Mutating a nanobody against an Stc1 domain

The target is an Stc1 domain, possibly one part of a larger protein. The site is an extended loop, rich in proline and valine, together with neighbouring helical surface.

Target sequence: METKTCEICGKTLPLSAFSKSYKWRCKECVARQTKEKRNGTAATTHKPIDWEQRRYEIAKAAMVGQLASPVVEGIDPNPSMPDVCKWSVMFADALINELKKHDNG

The binder is a 124-residue nanobody, starting as: QVQLVESGGGSVQAGGSLRLSCAASGSVSSIYLMAWFRQAPGKGREGVAVIDRFARYADAVKGRFTISQDNAKNTLYLQMNSLKPEDTAMYYCAAIDVSNSYRRNYKVEDFDYWGQGTQVTVSS

Folding the sequences together gives this model.
């Protein structure tokens, strides 16, 4: 009888006890995790999307990513802070526009 | 397969302005990064300005030079204001191919494409 070890509970079980969607998690662990996820989100009231908070979070993340810019010898690798801030907000606006297109589809 | 052609050089008095252009043609979609370099007589080529998402400059030109690009025209620009005799040099447009985009640090010798240069002469 072929068996696998569940990555969550550590039990060695027959292949029939494993989920097709999460091949290394047994069906009992998947069911428990699904129940816990539902209980964690149950009873929350629906809120409208706070696009200004999303804009802030995206702009913050874009600013953190600025260090990925390539360096050229002899040229100061640091952009001006106004440019970094401006670009980060523009990036957030562009991403939000794309996200709204998919929400409308 | 990328060609770069600079223009806009010339002679000006100290304090004057010039605007350099660099037209890219050929396989322009393969360009990862574009920059301006310059070379004074008897010296090596030195970086002047580079642009990707951000414009960045050598210390000697900060506040006086502005790099920009027009992607619709595949053209890179260098606006040079408050020119000094020390800015006298041959100015080159250069580009990195996307196949070389994995690097974090680029030296002069790492640039894949070069223009023929345009002379800028600033008299005192």
């Amino acid at each position: 009888m072929e068996t696998k070890t569940c990555e969550i509970c550590g039990k060695t079980l027959p292949l029939s006890a494993f989920s097709k969607s999460y091949k290394w998690r047994c069906k009992e662990c998947v069911a428990r995790q699904t129940k816990e996820k539902r209980n964690g989100t149950a009873a929350t009231t629906h809120k409208p999307i706070d696009w200004e908070q999303r804009r802030y979070e995206i702009a913050k993340a874009a600013m953190v990513g600025q260090l990925a810019s390539p360096v050229v010898e002899g040229i100061d690798p640091n952009p001006s802070m106004p440019d970094v801030c401006k670009w980060s907000v523009m990036f957030a606006d562009a991403l939000i526009n794309e996200l709204k297109k998919h929400d409308n589809g | 397969q990328v060609q770069l052609v600079e223009s806009g050089g010339g002679s000006v008095q100290a304090g004057g302005s010039l605007r350099l252009s660099c037209a890219a043609s050929g396989s322009v979609s393969s360009i990862y990064l574009m920059a301006w370099f310059r070379q004074a007589p008897g010296k090596g080529r030195e970086g002047v300005a580079v642009i990707d998402r951000f414009a960045r400059y050598a210390d000697a030109v900060k506040g006086r030079f502005t790099i920009s690009q027009d992607n619709a025209k595949n053209t890179l620009y260098l606006q040079m204001n408050s020119l000094k005799p020390e800015d006298t040099a041959m100015y080159y447009c250069a580009a990195i191919d996307v196949s070389n985009s994995y690097r974090r640090n680029y030296k002069v010798e790492d640039f894949d494409y070069w223009g023929q240069g345009t002379q800028v002469t600033v008299s005192s």

Numbering runs sequentially along each chain rather than by an antibody scheme. The target loop spans Ser69 to Ser80, with helical Gln66, Asp83, Val84, Trp87 and Phe91 nearby. Each trial applies script-chosen binder mutations to the working design, meaning the best so far. All structures and effects on binding are computed, and none has been tested by experiment.

Trial 1 is Phe54Gly in CDR2, removing a ring that rests against target Gln66, Pro79, Asp83, Val84 and Trp87. With glycine in place, predicted binding falls. The binder can no longer be placed reliably, probably because glycine offers nothing to replace those contacts and loosens the backbone.

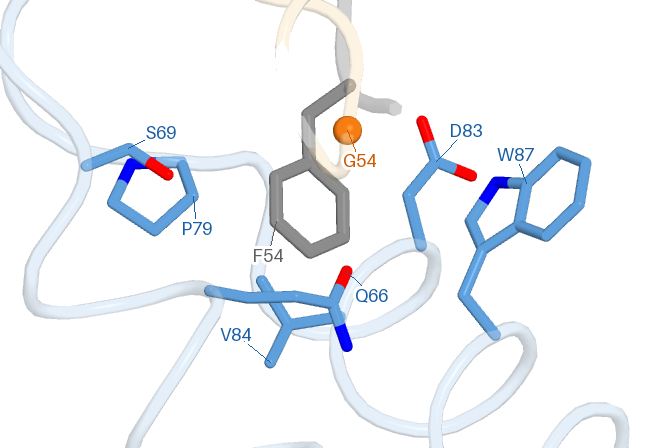
Phe54Gly near target Gln66, Pro79 and Trp87, with the old side chain gray, the new residue orange and target residues blue. These views use one predicted model apiece and draw its polar contacts as dashes; the text goes by what most predictions agree on, which may be fewer bonds.

Trial 2, Phe54Asn, replaces the same ring with a small amide. This variant is predicted to bind about as tightly as the working design. Asn54 keeps contact with target Pro79 and hydrogen-bonds to Gln66, while binder Arg56 loses target Asn78. The new bond may offset the lost packing. Phe54 stays, since a tie leaves the working design unchanged.

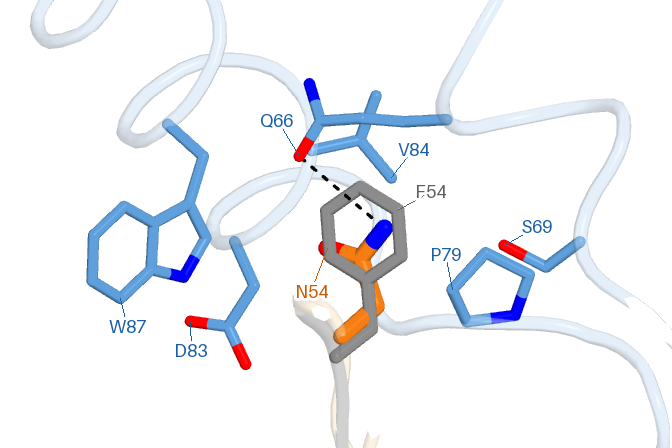
Phe54Asn beside target Gln66, Pro79 and Trp87.

Trial 3 is Ala58Ser, at a CDR2 residue that only grazes target Gly74, Ile75 and Asp76. In the model, the variant is as good a binder as the working design. Serine is equally peripheral, so its hydroxyl seems to find no partner. Binder Arg104 loses its hydrogen bond to the target Ala68 backbone without evident cost.

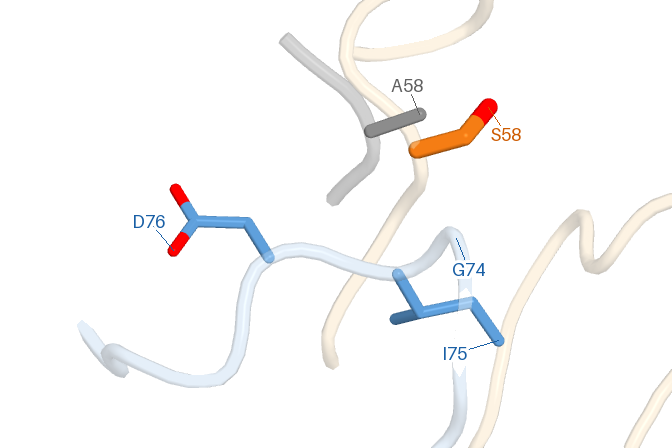
Ala58Ser beside target Gly74, Ile75 and Asp76.

Trial 4, Asn105Tyr, enlarges a CDR3 residue that brushes target Val71. Taken alone, it appears neutral for predicted binding. The ring lies against target Val71 and Glu73, while binder Arg104 again loses its bond to target Ala68. The extra contact apparently buys little.

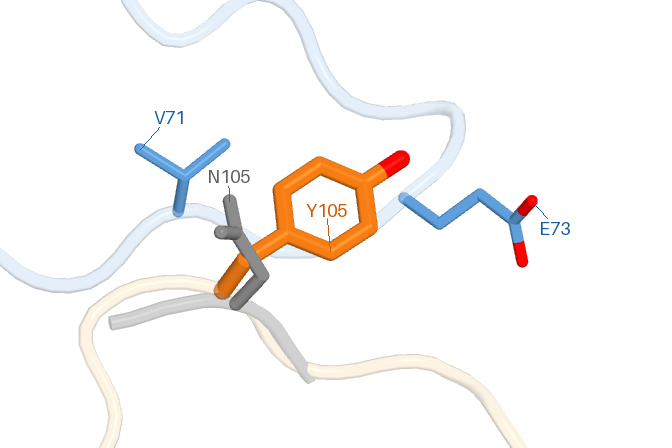
Asn105Tyr beside target Val71 and Glu73.

Trial 5 is Arg53Gln in CDR2, where arginine leans on target Trp87. The mutation has essentially no effect on computed binding. Glutamine only skims target Ser69 and Trp87, and binder Arg56 loses target Asn78. Neither the charge nor the reach of Arg53 seems to contribute much.

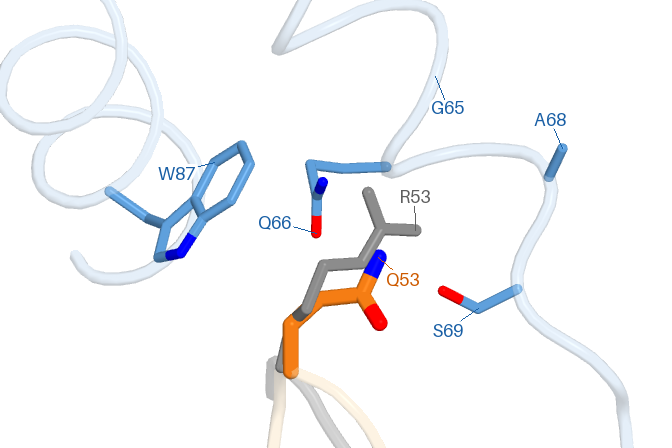
Arg53Gln beside target Gln66, Ser69 and Trp87.

Trial 6, Tyr32Trp, changes a CDR1 ring that sits against target Pro70. With tryptophan there, predicted binding stays level. It makes no lasting target contact, and binder Asp52 loses its hydrogen bond to target Ser69, suggesting that both interactions are dispensable.

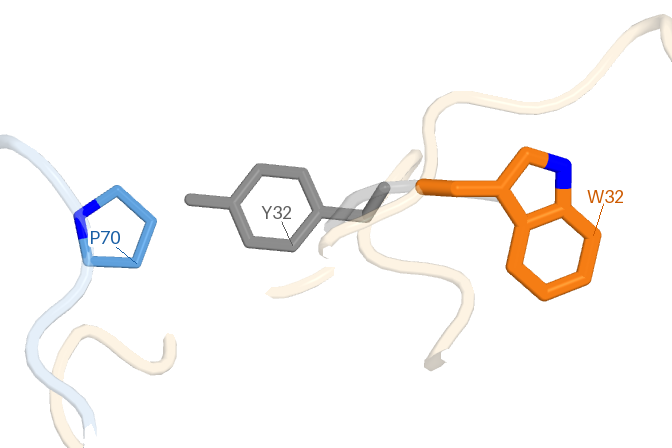
Tyr32Trp beside target Pro70.

Trial 7 is Phe111Leu, at a CDR3 residue touching target Val72. The variant is expected to bind about as tightly as the working design, still the starting sequence. Leucine loses that contact, but binder framework Phe37 picks it up, perhaps compensating. Binder Val108 gains a backbone hydrogen bond to target Glu73, while binder Glu109 approaches that like charge and Asp52 loses its bond to target Ser69.

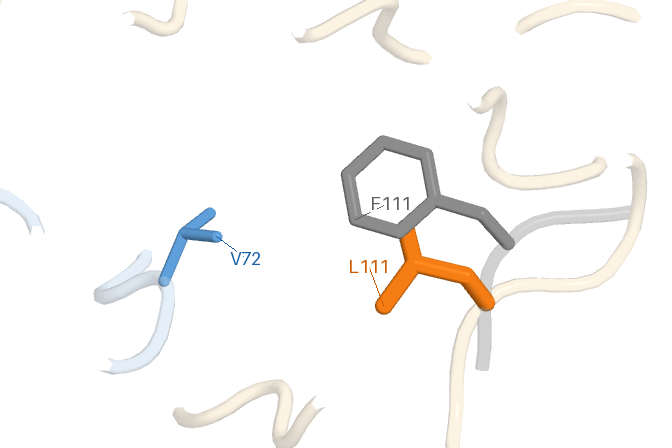
Phe111Leu beside target Val72.

Trial 8 combines Asp52Asn, Arg53Val, Phe54Asn and Arg104Glu. Beforehand, Asp52 bonds to target Ser69, Arg53 touches target Trp87, and Phe54 spans target Pro79 and the helical surface. Arg104 contacts target Ala68 and pairs backbones with Val71. The variant is a better predicted binder and becomes the working design.

Val53 now meets target Trp87 and Phe91, and Asn54 bonds to target Gln66 while touching Pro79. Asn52 makes only glancing contact, Glu104 keeps just the backbone bond, and binder Leu33 leaves target Pro70. Nonpolar valine against aromatic rings is a plausible source of the gain, but this trial cannot separate the four mutations.

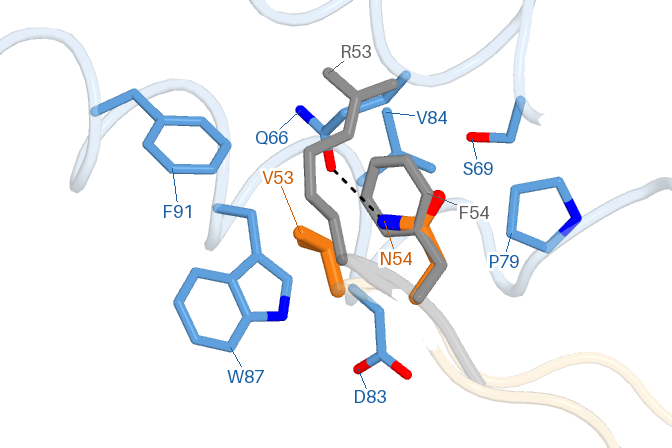
Phe54Asn and Arg53Val beside target Gln66, Pro79, Trp87 and Phe91.

Trial 9 is Glu104Met, where glutamate holds target Val71 through a backbone hydrogen bond. By itself, the mutation looks neutral in the model, and Glu104 stays. Methionine keeps the bond, and binder Lys107 gains contact with target Glu73. A main-chain interaction would explain this tolerance of different side chains.

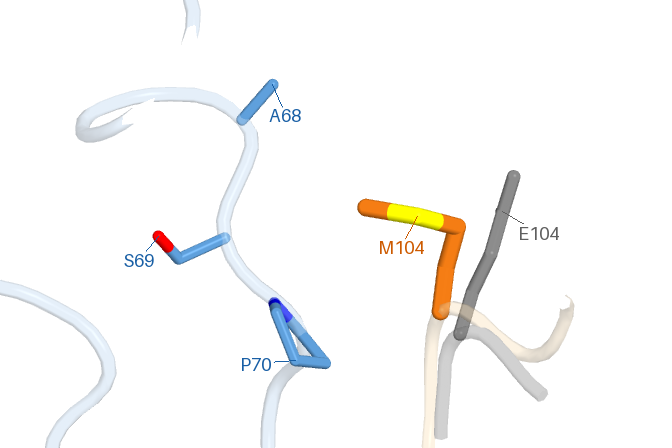
Glu104Met beside target Ala68, Ser69 and Pro70.

Trial 10 combines Tyr32Phe, Asn52Val, Arg56Ile and Lys107Gln. Tyr32 touches target Pro70, and Arg56 bonds to that proline's backbone while lying along target Pro77, Asn78 and Pro79. Asn52 grazes target Ser69 and Pro70, as Lys107 does target Glu73. The combination greatly weakens predicted binding and is dropped. No dependable pose emerges. Short, branched isoleucine may fail to cover the stretch that Arg56 did, though any of the four could contribute.

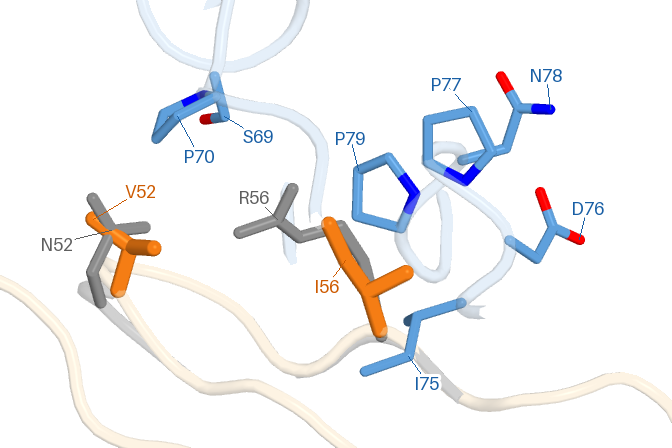
Arg56Ile and Asn52Val, with the variant laid onto the earlier design's pose, near target Ser69, Pro70 and Pro77 to Pro79.

Trial 11, Val53Asn, puts an amide where valine meets target Trp87 and Phe91. With asparagine in place, modelled binding falls, so Val53 stays. Asn53 leaves both rings, touching target Gln66 and bonding to the Gly65 backbone, while binder Asn54 gains bonds to target Ser69 and the Gln66 backbone. These bonds, which must compete with water, probably cannot repay the lost hydrophobic contact.

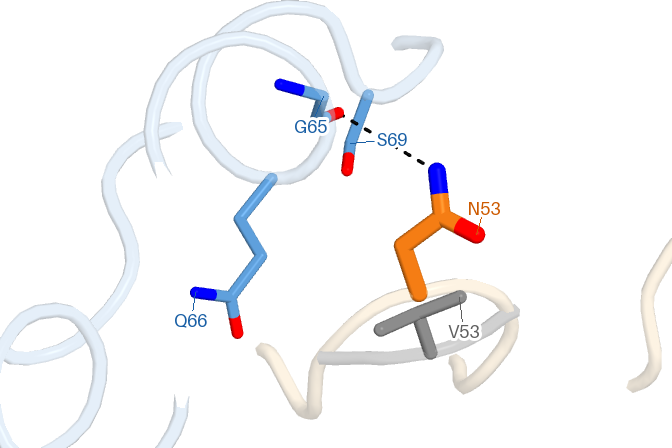
Val53Asn, with the old binder laid onto the new pose, near target Gly65, Gln66 and Ser69.

Trial 12 is Val50Met, at a CDR2 residue nestled against target Val72 and Ile75. This variant is predicted to bind more tightly and becomes the working design. Methionine keeps both contacts and reaches target Val71, while binder Phe37 meets target Val72. Binder Arg56 shifts its hydrogen bonding along the target backbone, from Pro70 to Gln66 and Pro77. The longer, flexible side chain likely fills this hydrophobic patch better.

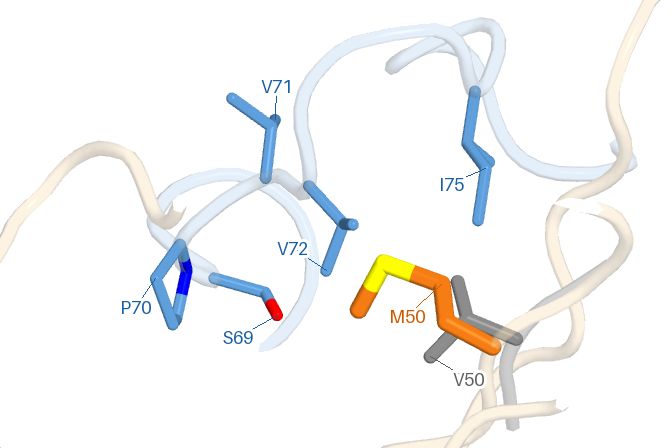
Val50Met beside target Val71, Val72 and Ile75.

Trial 13 combines Met50Trp, Arg56Met, Tyr57Trp and Ala58Trp. Met50 covers that patch, and Arg56 makes its new bonds while touching target Pro77 and Pro79. Tyr57 pairs backbones with target Asp76, and Ala58 skims target Gly74 to Asp76. The variant is a far worse predicted binder and is discarded. Its placement is uncertain. Three tryptophans may overcrowd the interface, but no single mutation can be blamed.

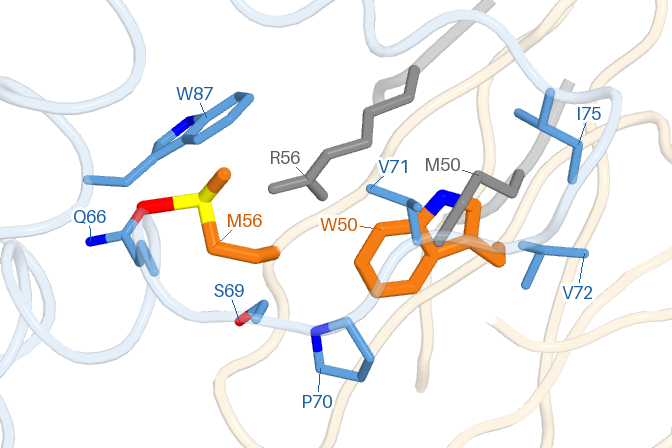
Met50Trp and Arg56Met near target Gln66, Pro70, Val71, Val72 and Ile75.

Trial 14 is Arg56Tyr. The arginine bonds to the backbones of target Gln66 and Pro77 and rests on Pro77 and Pro79. On its own, the mutation appears to favor binding in the model, and it joins the working design. Tyrosine gives up those bonds and lies along target Pro77, Asn78 and Pro79. Aromatic faces stack well against prolines, which probably accounts for the gain.

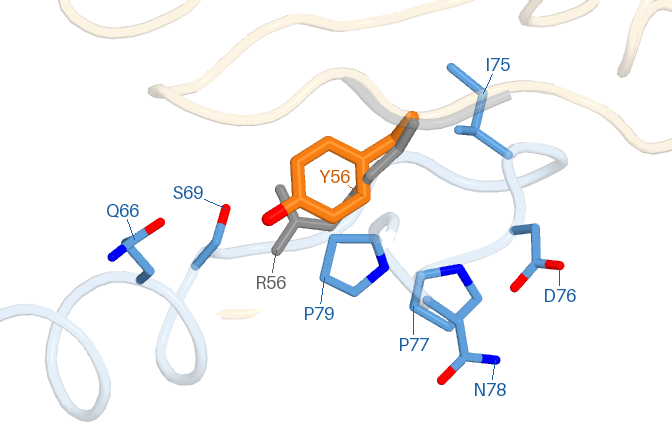
Arg56Tyr beside target Gln66, Pro77, Asn78 and Pro79.

Trial 15, Tyr57Glu, changes the residue whose backbone bonds to that of target Asp76. It sharply weakens predicted binding, and Tyr57 stays. The model finds no convincing pose, and a backbone contact alone does not explain so large a loss. Glutamate may add repulsion where binder Asp59 already lies near target Asp76, or the ring may support the shape of CDR2.

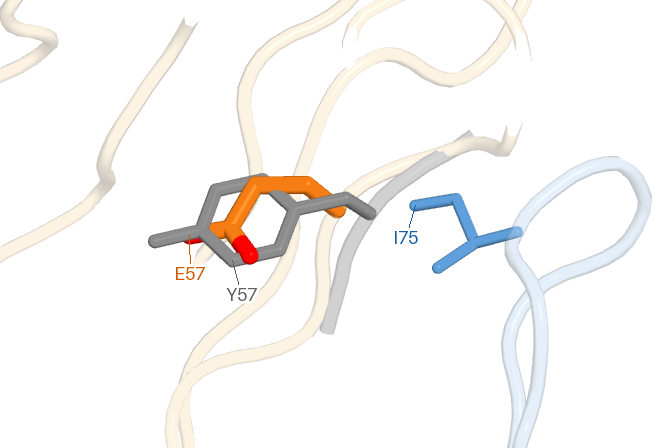
Tyr57Glu, with the variant laid onto the earlier design's pose, near target Ile75.

Trial 16 is Tyr56Met, replacing the ring along target Pro77, Asn78 and Pro79. With methionine there, predicted binding drops, and Tyr56 stays. Methionine touches both prolines but misses Asn78. Since Arg56 lost that contact without evident cost in earlier trials, the missing flat ring is the likelier cause.

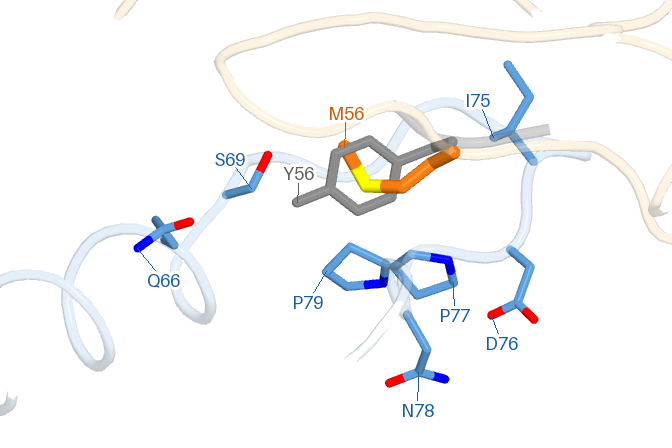
Tyr56Met beside target Pro77, Asn78 and Pro79.

The best design is that of trial 14, carrying Val50Met, Asp52Asn, Arg53Val, Phe54Asn, Arg56Tyr and Arg104Glu. It is predicted to bind far better than the start, with moderate confidence in the modelled interface.

Final sequence: QVQLVESGGGSVQAGGSLRLSCAASGSVSSIYLMAWFRQAPGKGREGVAMINVNAYYADAVKGRFTISQDNAKNTLYLQMNSLKPEDTAMYYCAAIDVSNSYRENYKVEDFDYWGQGTQVTVSS

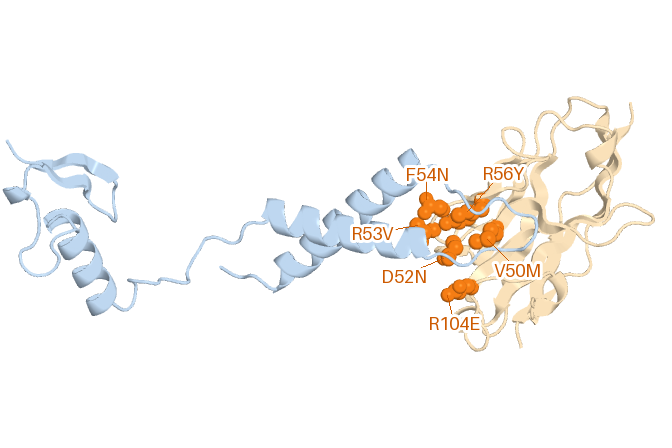
The final complex, with the target pale blue, the binder pale orange and side chains that differ from the start as orange spheres.

The predictions favor a binder whose CDR2 covers the target's nonpolar surfaces. That means a flexible hydrophobic residue at 50 against target Val71, Val72 and Ile75, a small nonpolar one at 53 against target Trp87 and Phe91, and an aromatic ring at 56 along target Pro77 to Pro79. Binder position 54 accepts either a ring or an amide that bonds to target Gln66. Backbone hydrogen bonds from binder residues 57, 104 and 106 hold the target loop, and binder Lys62 forms a salt bridge with target Asp76.

The single mutations tried at binder positions 32, 58, 104, 105 and 111 make little predicted difference. The predictions argue against glycine at 54, glutamate at 57, trading Val53 for asparagine or Tyr56 for methionine, and probably against crowding CDR2 with several bulky residues at once.